Client: The binder covers a patch where two helices of the target meet their neighbouring loops, a surface of mostly small side chains rimmed by arginines. The target is methylated-DNA--[protein]-cysteine S-methyltransferase from Anatilimnocola, possibly just one domain of it, and the design is a 79-residue minibinder.

Target sequence: MTLLKSRPARGSKQNARQIKRNAQPAVEPERCTVFSTELGWILVSWQGDALTLISFGHASPAAAAQRGTTEPVEADEAPKWIKQLSGQIQRFSQGKQVDWGKVPLQWPSRTAFQQKVQEACRQIPRGQVRSYGELAAAVGAPGAARAVGSVMRTNRFPLIIPCHRVVASGGNLGGFSCPQGIDVKQKLLALEGVQLRTKGK

Starting design: SLREEMADVLEEALRRGVATREHRRRLAELIDEAQRQGELTDDELTQLVYLAGGSGLFESPDPERARREAREIIRELRR

Computed backbone of the complex, before any changes:
């Protein structure tokens, strides 16, 4: 037991003083559900009242479920706001215009740069694109186009944060696209009436 | 230095096999400050934002790449 004191005890954060054990909050477990769409199988996950992940483009429900941390719940057992979101994603996958509204997002810790890039990305209208460099300039960091790509590659909320609308200069899809890859990015842009790469080379 | 502190946070996360919420918060704060002070190259910012991102160090779809990139940036930060 003596060695136990070295870590969990009180060093840094755990003991702003004395009492970590008494302050353990109850944390809602992360839940998820999977469903089929024109974009393949999709996992959405949430914790309490906020979304934690959208993952799409999977070939099977089992593949989608692997992105979750718990056994998926049945769709009719999901909270109403998740059922509404799933319906919106299905409408989006059918090429329909969707207003995501105020879906609550649980963001991980973010740098100011990440926040600004994600907000700028969120404002790109359906049917339009921006280059990585344009987004970098818009957030006050001209020259940081590759770092914008890193923000897009780690996007946990695709569709709502429309990383597929950020492309390489000249209209090419680019090498640091959305987490679901280039093929899915092409499908999303085509659903929105955007034709690329045949012009931008 | 800010560079050493970022390297220390990343190294501890690699050693533990997990980036805790505290590691993520501290890394984000350090990146913000280093960027404000002009202490990061574009390549360093690109790597650090990837590692700090939502699918970063241990939630990445390519965790071996993420660990390799973390080791690389740790060396650069300590140079």
């Amino acid at each position: 037991m003596t060695l136990l004191k070295s870590r969990p005890a009180r060093g840094s954060k755990q003991n702003a003083r004395q009492i970590k054990r008494n302050a353990q909050p109850a944390v809602e477990p992360e839940r998820c559900t999977v469903f089929s769409t024109e974009l393949g199988w999709i996992l959405v996950s949430w914790q309490g009242d906020a979304l934690t992940l959208i993952s799409f483009g999977h070939a099977s429900p089992a593949a989608a479920a692997q992105r979750g941390t718990t056994e998926p719940v049945e769709a009719d057992e999901a909270p109403k706001w998740i059922k509404q979101l799933s319906g919106q994603i299905q409408r989006f996958s059918q090429g329909k215009q969707v207003d995501w509204g105020k879906v609550p997002l649980q963001w991980p810790s973010r740098t100011a740069f990440q926040q600004k890039v994600q907000e700028a990305c969120r404002q790109i209208p359906r049917g339009q694109v921006r280059s990585y460099g344009e987004l970098a300039a818009a957030v006050g960091a001209p020259g940081a186009a590759r770092a914008v790509g890193s923000v897009m590659r780690t996007n946990r909320f695709p569709l709502i944060i429309p990383c597929h609308r950020v492309v390489a200069s000249g209209g090419n899809l680019g090498g640091f696209s959305c987490p679901q890859g280039i093929d899915v990015k092409q499908k999303l842009l085509a659903l929105e009436g955007v034709q690329l790469r045949t012009k931008g080379k | 230095s800010l560079r050493e502190e970022m390297a220390d946070v990343l190294e501890e996360a690699l050693r533990r096999g997990v980036a805790t919420r505290e590691h993520r918060r501290r890394l984000a704060e350090l990146i913000d400050e280093a960027q404000r002070q002009g202490e990061l190259t574009d390549d360093e910012l690109t790597q650090l934002v990837y590692l700090a991102g939502g699918s970063g160090l241990f939630e990445s779809p390519d965790p071996e790449r993420a660990r390799r990139e973390a080791r690389e940036i740790i060396r650069e930060l300590r140079r």

Consultant: Every structure and binding outcome here is computed, not measured. The binder's helix 2 rests on target T111 and A112. Its helix 3 lies across target F113, Q114 and the stretch from R146 to T154, while binder D43 and E59 form salt bridges with target R146 and R156.

Client: The first candidate is A28L+V49Y. Binder A28 sits against target T111, and V49, in helix 3, nestles among target F113, Q114, S150 and V151. Does predicted binding rise?

Consultant: No, it falls sharply, and no reliable bound arrangement emerges. Tyrosine is probably too large for the space valine fills, though the leucine may contribute.

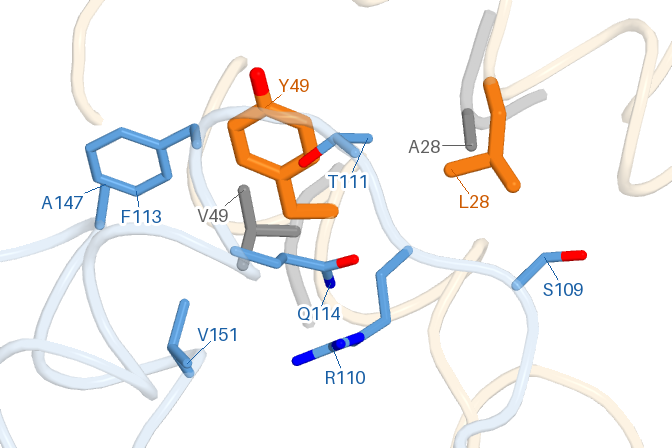
V49Y and A28L near target T111, F113, Q114 and V151, with old side chains gray, new ones orange and target residues blue. Each close-up shows one of several predicted models, with close polar atoms joined by dashes; a bond that most other predictions lack is treated as absent in the text.

Client: A28K+R65E replaces the same alanine beside target T111, plus a helix 4 arginine with no lasting contact. What is expected relative to the start?

Consultant: Binding is likely much impaired, with no dependable placement. Lysine may be unwelcome near target R110, but its effect can't be separated from the charge reversal at 65.

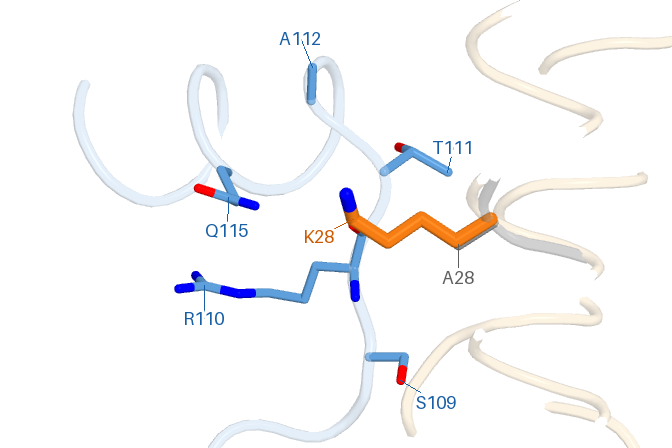
A28K beside target S109, R110 and T111.

Client: In I31H+V49H+G53N, I31 leans on target T111, V49 fills its central niche, and G53 grazes target Q114 and T154. Stronger or weaker?

Consultant: Far weaker, by prediction, and the binder finds no settled position. Trading aliphatic side chains for polar rings plausibly spoils their close fit.

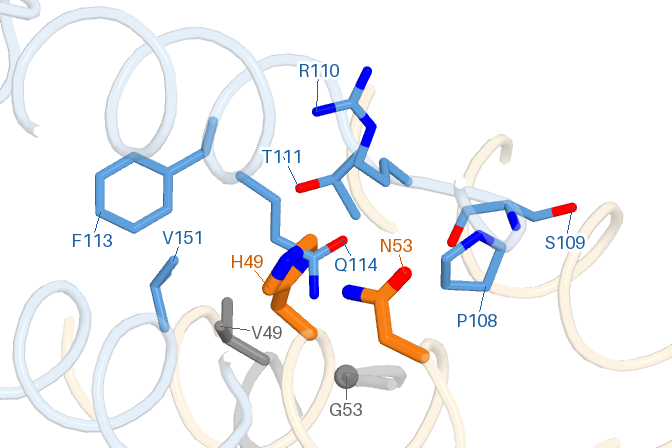
V49H and G53N with target F113, Q114 and V151.

Client: A28T+D32S alters helix 2, where both residues touch target T111 and D32 hydrogen bonds to the backbone of target A112. Does modelled binding go up?

Consultant: No, it drops steeply, leaving the complex uncertain. Serine may be too short to reach that backbone, and branched threonine may crowd position 28.

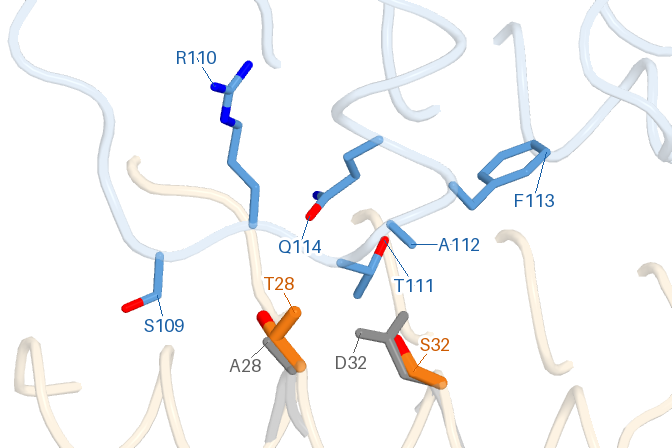
D32S and A28T next to target T111 and A112.

Client: D32E+S55D+R65E lengthens that aspartate on target A112, replaces a loop serine that brushes target T154, and reverses the unengaged R65. How should it compare?

Consultant: Likely far below the start, without a trustworthy structure. Glutamate keeps the charge, so if position 32 is responsible, reach matters there. The starting sequence remains the working design.

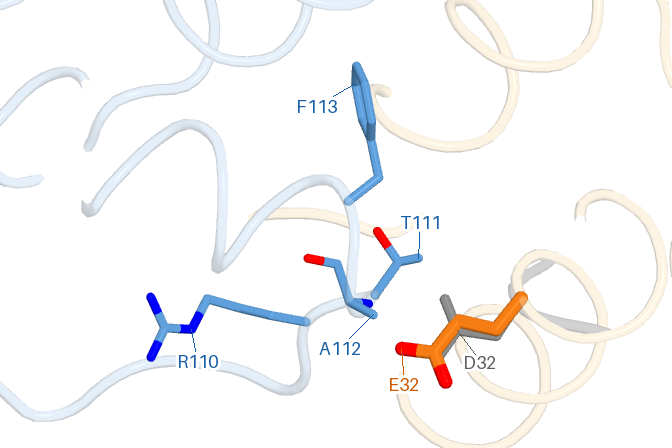
D32E by target T111, A112 and F113.

Client: G54H+F58L lies in the loop after helix 3. G54 skims target T154 and R156, and F58 has no regular partner. Stronger or weaker?

Consultant: Stronger in the prediction, so this becomes the working design. H54 settles against target T154, while L58 stays off the interface. The added packing may explain the gain, although L58 could also influence the loop's shape.

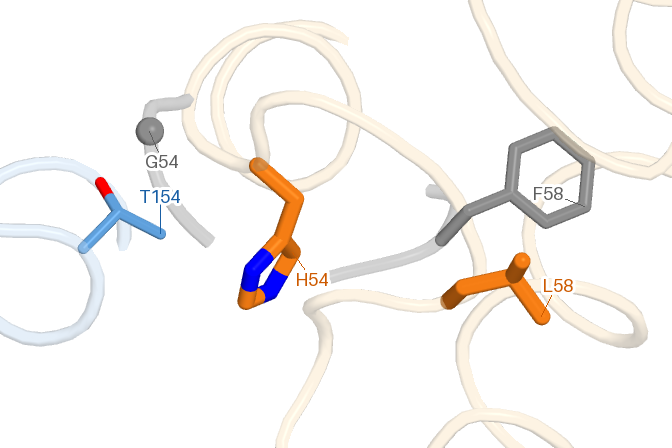
G54H and F58L with target T154.

Client: Now T46V+Y50A+H54N. Binder T46 lies against target R146 and hydrogen bonds to the backbone of target A147. Y50 lightly meets target S150, R153 and T154, and H54 rests on T154. Does computed binding rise?

Consultant: No, it falls a long way, with no clear docking. Valine has threonine's shape but lacks its hydroxyl, which suggests a lost hydrogen bond. Removing the rings at 50 and 54 may add to the cost.

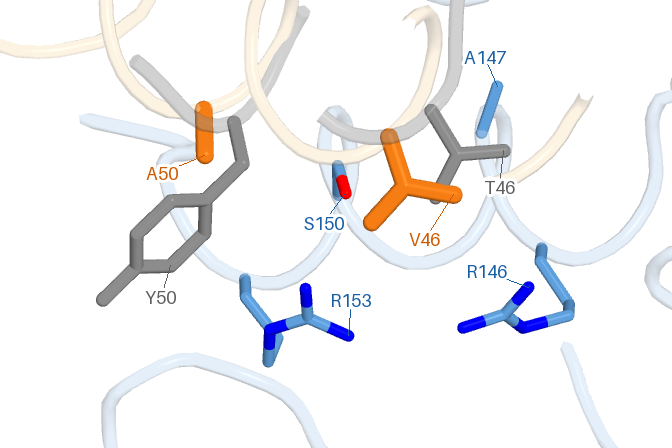
T46V and Y50A facing target R146, A147, S150 and R153.

Client: What is expected of R25N+I31M+A52V? I31 sits on target T111, while R25 and A52 only just reach target S109 and Q114, respectively.

Consultant: Likely much poorer binding than the working design. Yet N25 hydrogen bonds to target S109, M31 still lies on T111, and V52 grazes target S109, R110 and Q114. These contacts don't explain the loss.

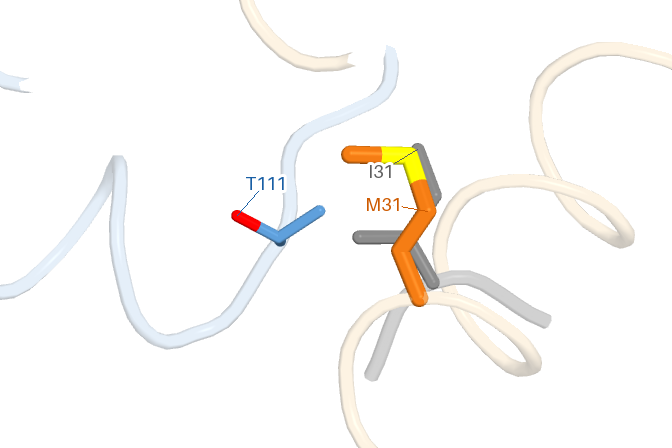
I31M against target T111.

Client: E39L+S55D changes two loop residues. E39 makes no consistent contact, and S55 now brushes target R156. Stronger or weaker?

Consultant: Stronger, as modelled, and both mutations join the working design. Neither new side chain holds a steady contact. Aspartate may suit the arginine-rich rim from a distance, but neither mutation can be credited alone.

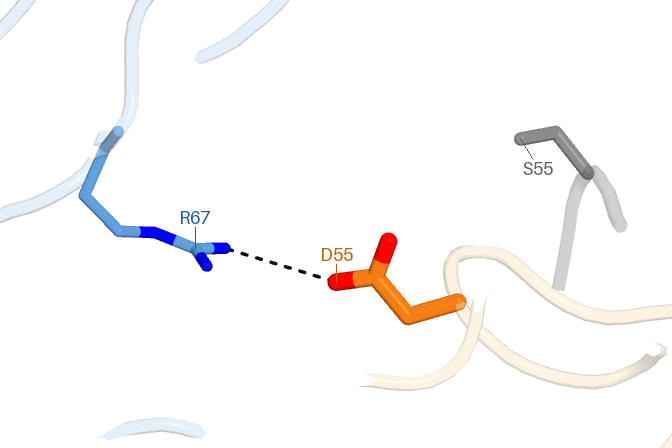
S55D with target R67.

Client: In Q37R+L45F, Q37 in helix 2 is off the interface, and L45 in helix 3 leans on target A147. Does predicted binding increase?

Consultant: No, it decreases greatly, and the binder's position is unresolved. The ring may fit poorly in this particular sequence, or the added positive charge may be unfavorable against so basic a surface.

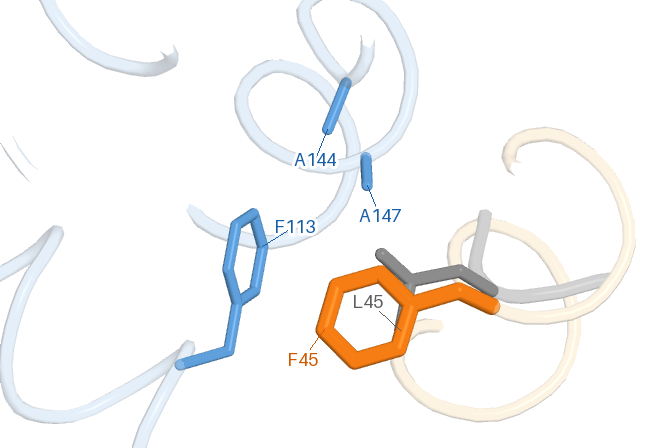
L45F near target F113, A144 and A147.

Client: How should I31H+G53L compare with the working design? I31 covers target T111, and G53 lies just within reach of target Q114 and T154.

Consultant: Likely severely impaired, with no convincing complex. Histidine at 31 again comes with a larger residue at 53, so lost hydrophobic contact and crowding along helix 3 are both possible causes.

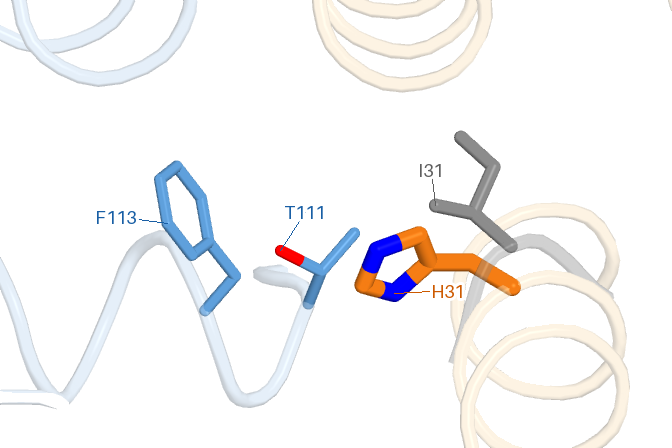
I31H beside target T111 and F113.

Client: R24I+D55S replaces a helix 2 arginine that skims target S109 and returns the unpaired D55 to serine. Stronger or weaker?

Consultant: Neither; the prediction is about equal, and the working design stays. I24 still skims S109, and S55 brushes target P108 and R156. Elsewhere, binder E59 regains its salt bridge to R156, and the V49 backbone its hydrogen bond to target Q114, perhaps offsetting anything lost.

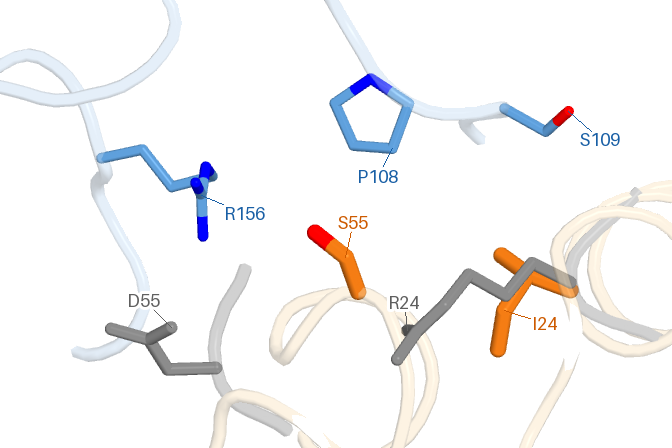
D55S and R24I with target P108, S109 and R156.

Client: Consider D32E+G53H+H54G. D32 bonds to the backbone of target A112, G53 grazes target Q114 and T154, and H54 lies on T154. Does modelled binding rise?

Consultant: No, it falls heavily, and no placement is reliable. The longer acid is again a suspect, but shifting the histidine from the loop into helix 3 could also crowd the interface.

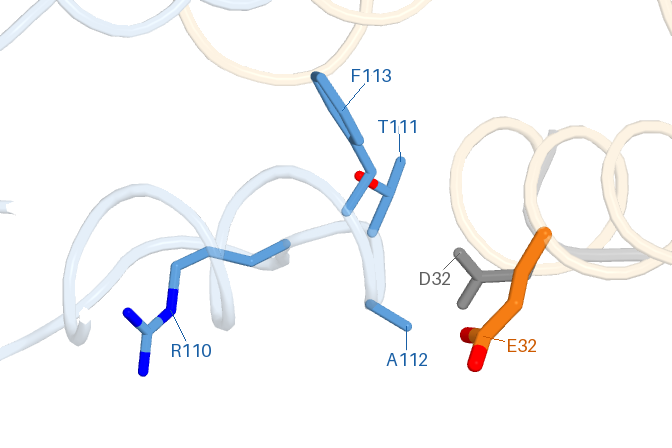
D32E alongside target T111 and A112.

Client: What is the expectation for L45F+H54G+R65A? L45 touches target A147, H54 touches target T154, and R65 now sits near the like-charged target R153.

Consultant: Likely far worse than the working design, with the bound structure in doubt. Removing an apparent repulsion doesn't rescue this combination. R65 might help support the binder's own fold, though that is conjecture.

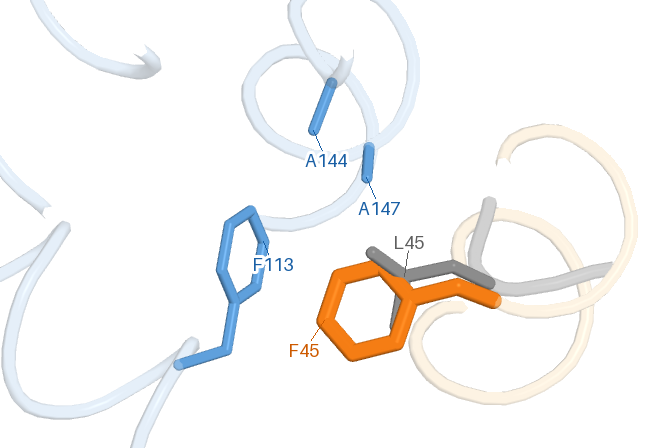
L45F with target F113, A144 and A147.

Client: In A28Q+V49W+A52S, binder A28 lightly meets target R110 and T111, V49 sits among target F113, Q114, S150 and V151, and A52 grazes target S109 and Q114. Stronger or weaker?

Consultant: Much weaker, as computed, and the binder has no well-defined position. Like tyrosine and histidine, tryptophan is probably too bulky for valine's niche, though the polar side chains at 28 and 52 may share the blame.

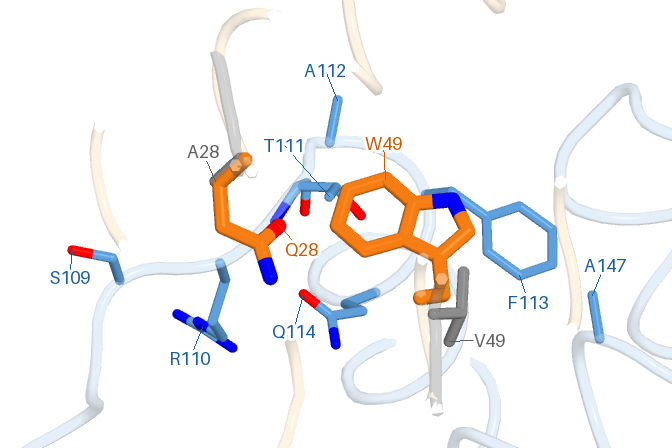
V49W and A28Q near target R110, T111, F113 and Q114.

Client: L45F+A52L+H54G replaces binder L45 on target A147 and H54 on target T154, along with A52 in helix 3, which brushes target S109 and Q114. Does predicted binding climb?

Consultant: Yes, it rises, and all three mutations carry forward. F45 spans target F113 and A147, L52 rests on target R110, and G54 only skims target T154 and R156. Binder A28 also settles onto R110, while V49 regains its backbone bond to Q114 but stops packing against target F113 and V151.

This differs from L45F+H54G+R65A only in having L52 and keeping R65, so one or both account for the reversal. Leucine can lie along the hydrocarbon stem of an arginine, and here it may seat the helix in a way that accommodates F45.

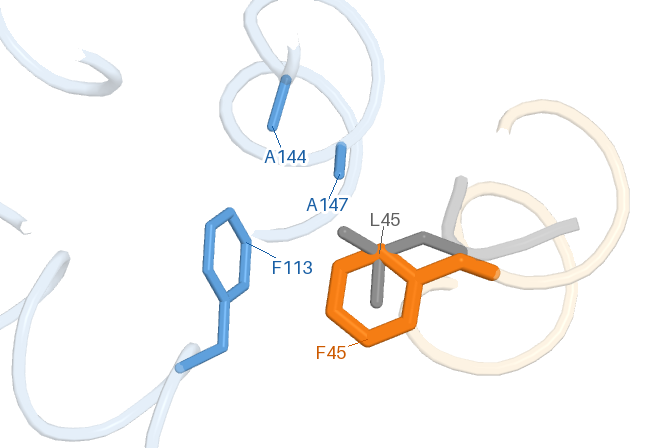
L45F among target F113, A144 and A147.

Client: In D32E+D55Q, D32 still holds target T111 and the A112 backbone, while D55 now forms salt bridges with target R67 and R156. What is expected relative to the working design?

Consultant: Binding is likely greatly impaired, with no credible bound arrangement. Glutamine cannot form those salt bridges, and glutamate may misplace the backbone hydrogen bond. Either could be responsible.

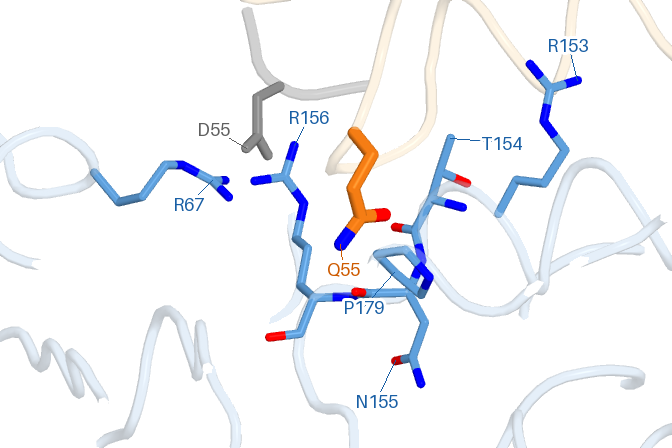
D55Q beside target R67, T154 and R156.

Client: Which design comes out best overall?

Consultant: The one carrying E39L+L45F+A52L+S55D+F58L, with position 54 back at glycine. Its predicted binding is far better than the start's, and its interface is modelled with confidence.

Final design: SLREEMADVLEEALRRGVATREHRRRLAELIDEAQRQGLLTDDEFTQLVYLLGGDGLLESPDPERARREAREIIRELRR

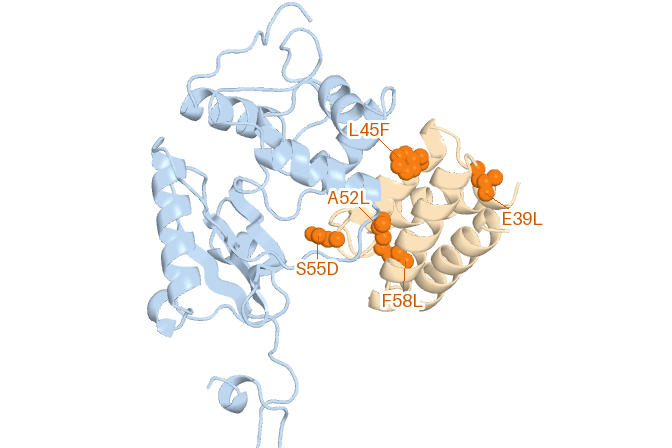
The whole final complex, with the target pale blue, the binder pale orange and side chains that differ from the start as orange spheres.

Client: What does this target want from a binder?

Consultant: The predictions favor a close fit by two helices, held by hydrogen bonds to the target's backbone. On binder helix 2, that means a small A28 and an aliphatic I31 over target T111, with a short acid, D32, reaching target A112. On helix 3, they favor the T46 hydroxyl at target A147, a compact V49 by target Q114 and S150, and Y50 on target R153 and T154. Larger hydrophobic residues fit at 45 and 52, against target F113 and R110, though F45 is favored only in the candidate that also has L52. Around the edge, acids meet the arginines: binder D43 pairs with target R146, and D55 with target R67 and R156.

They disfavor candidates with rings at 49, larger residues at 28 or 53, or replacements for I31, D32 or R65. Those mutations always come with others, so each is a warning rather than an isolated cause.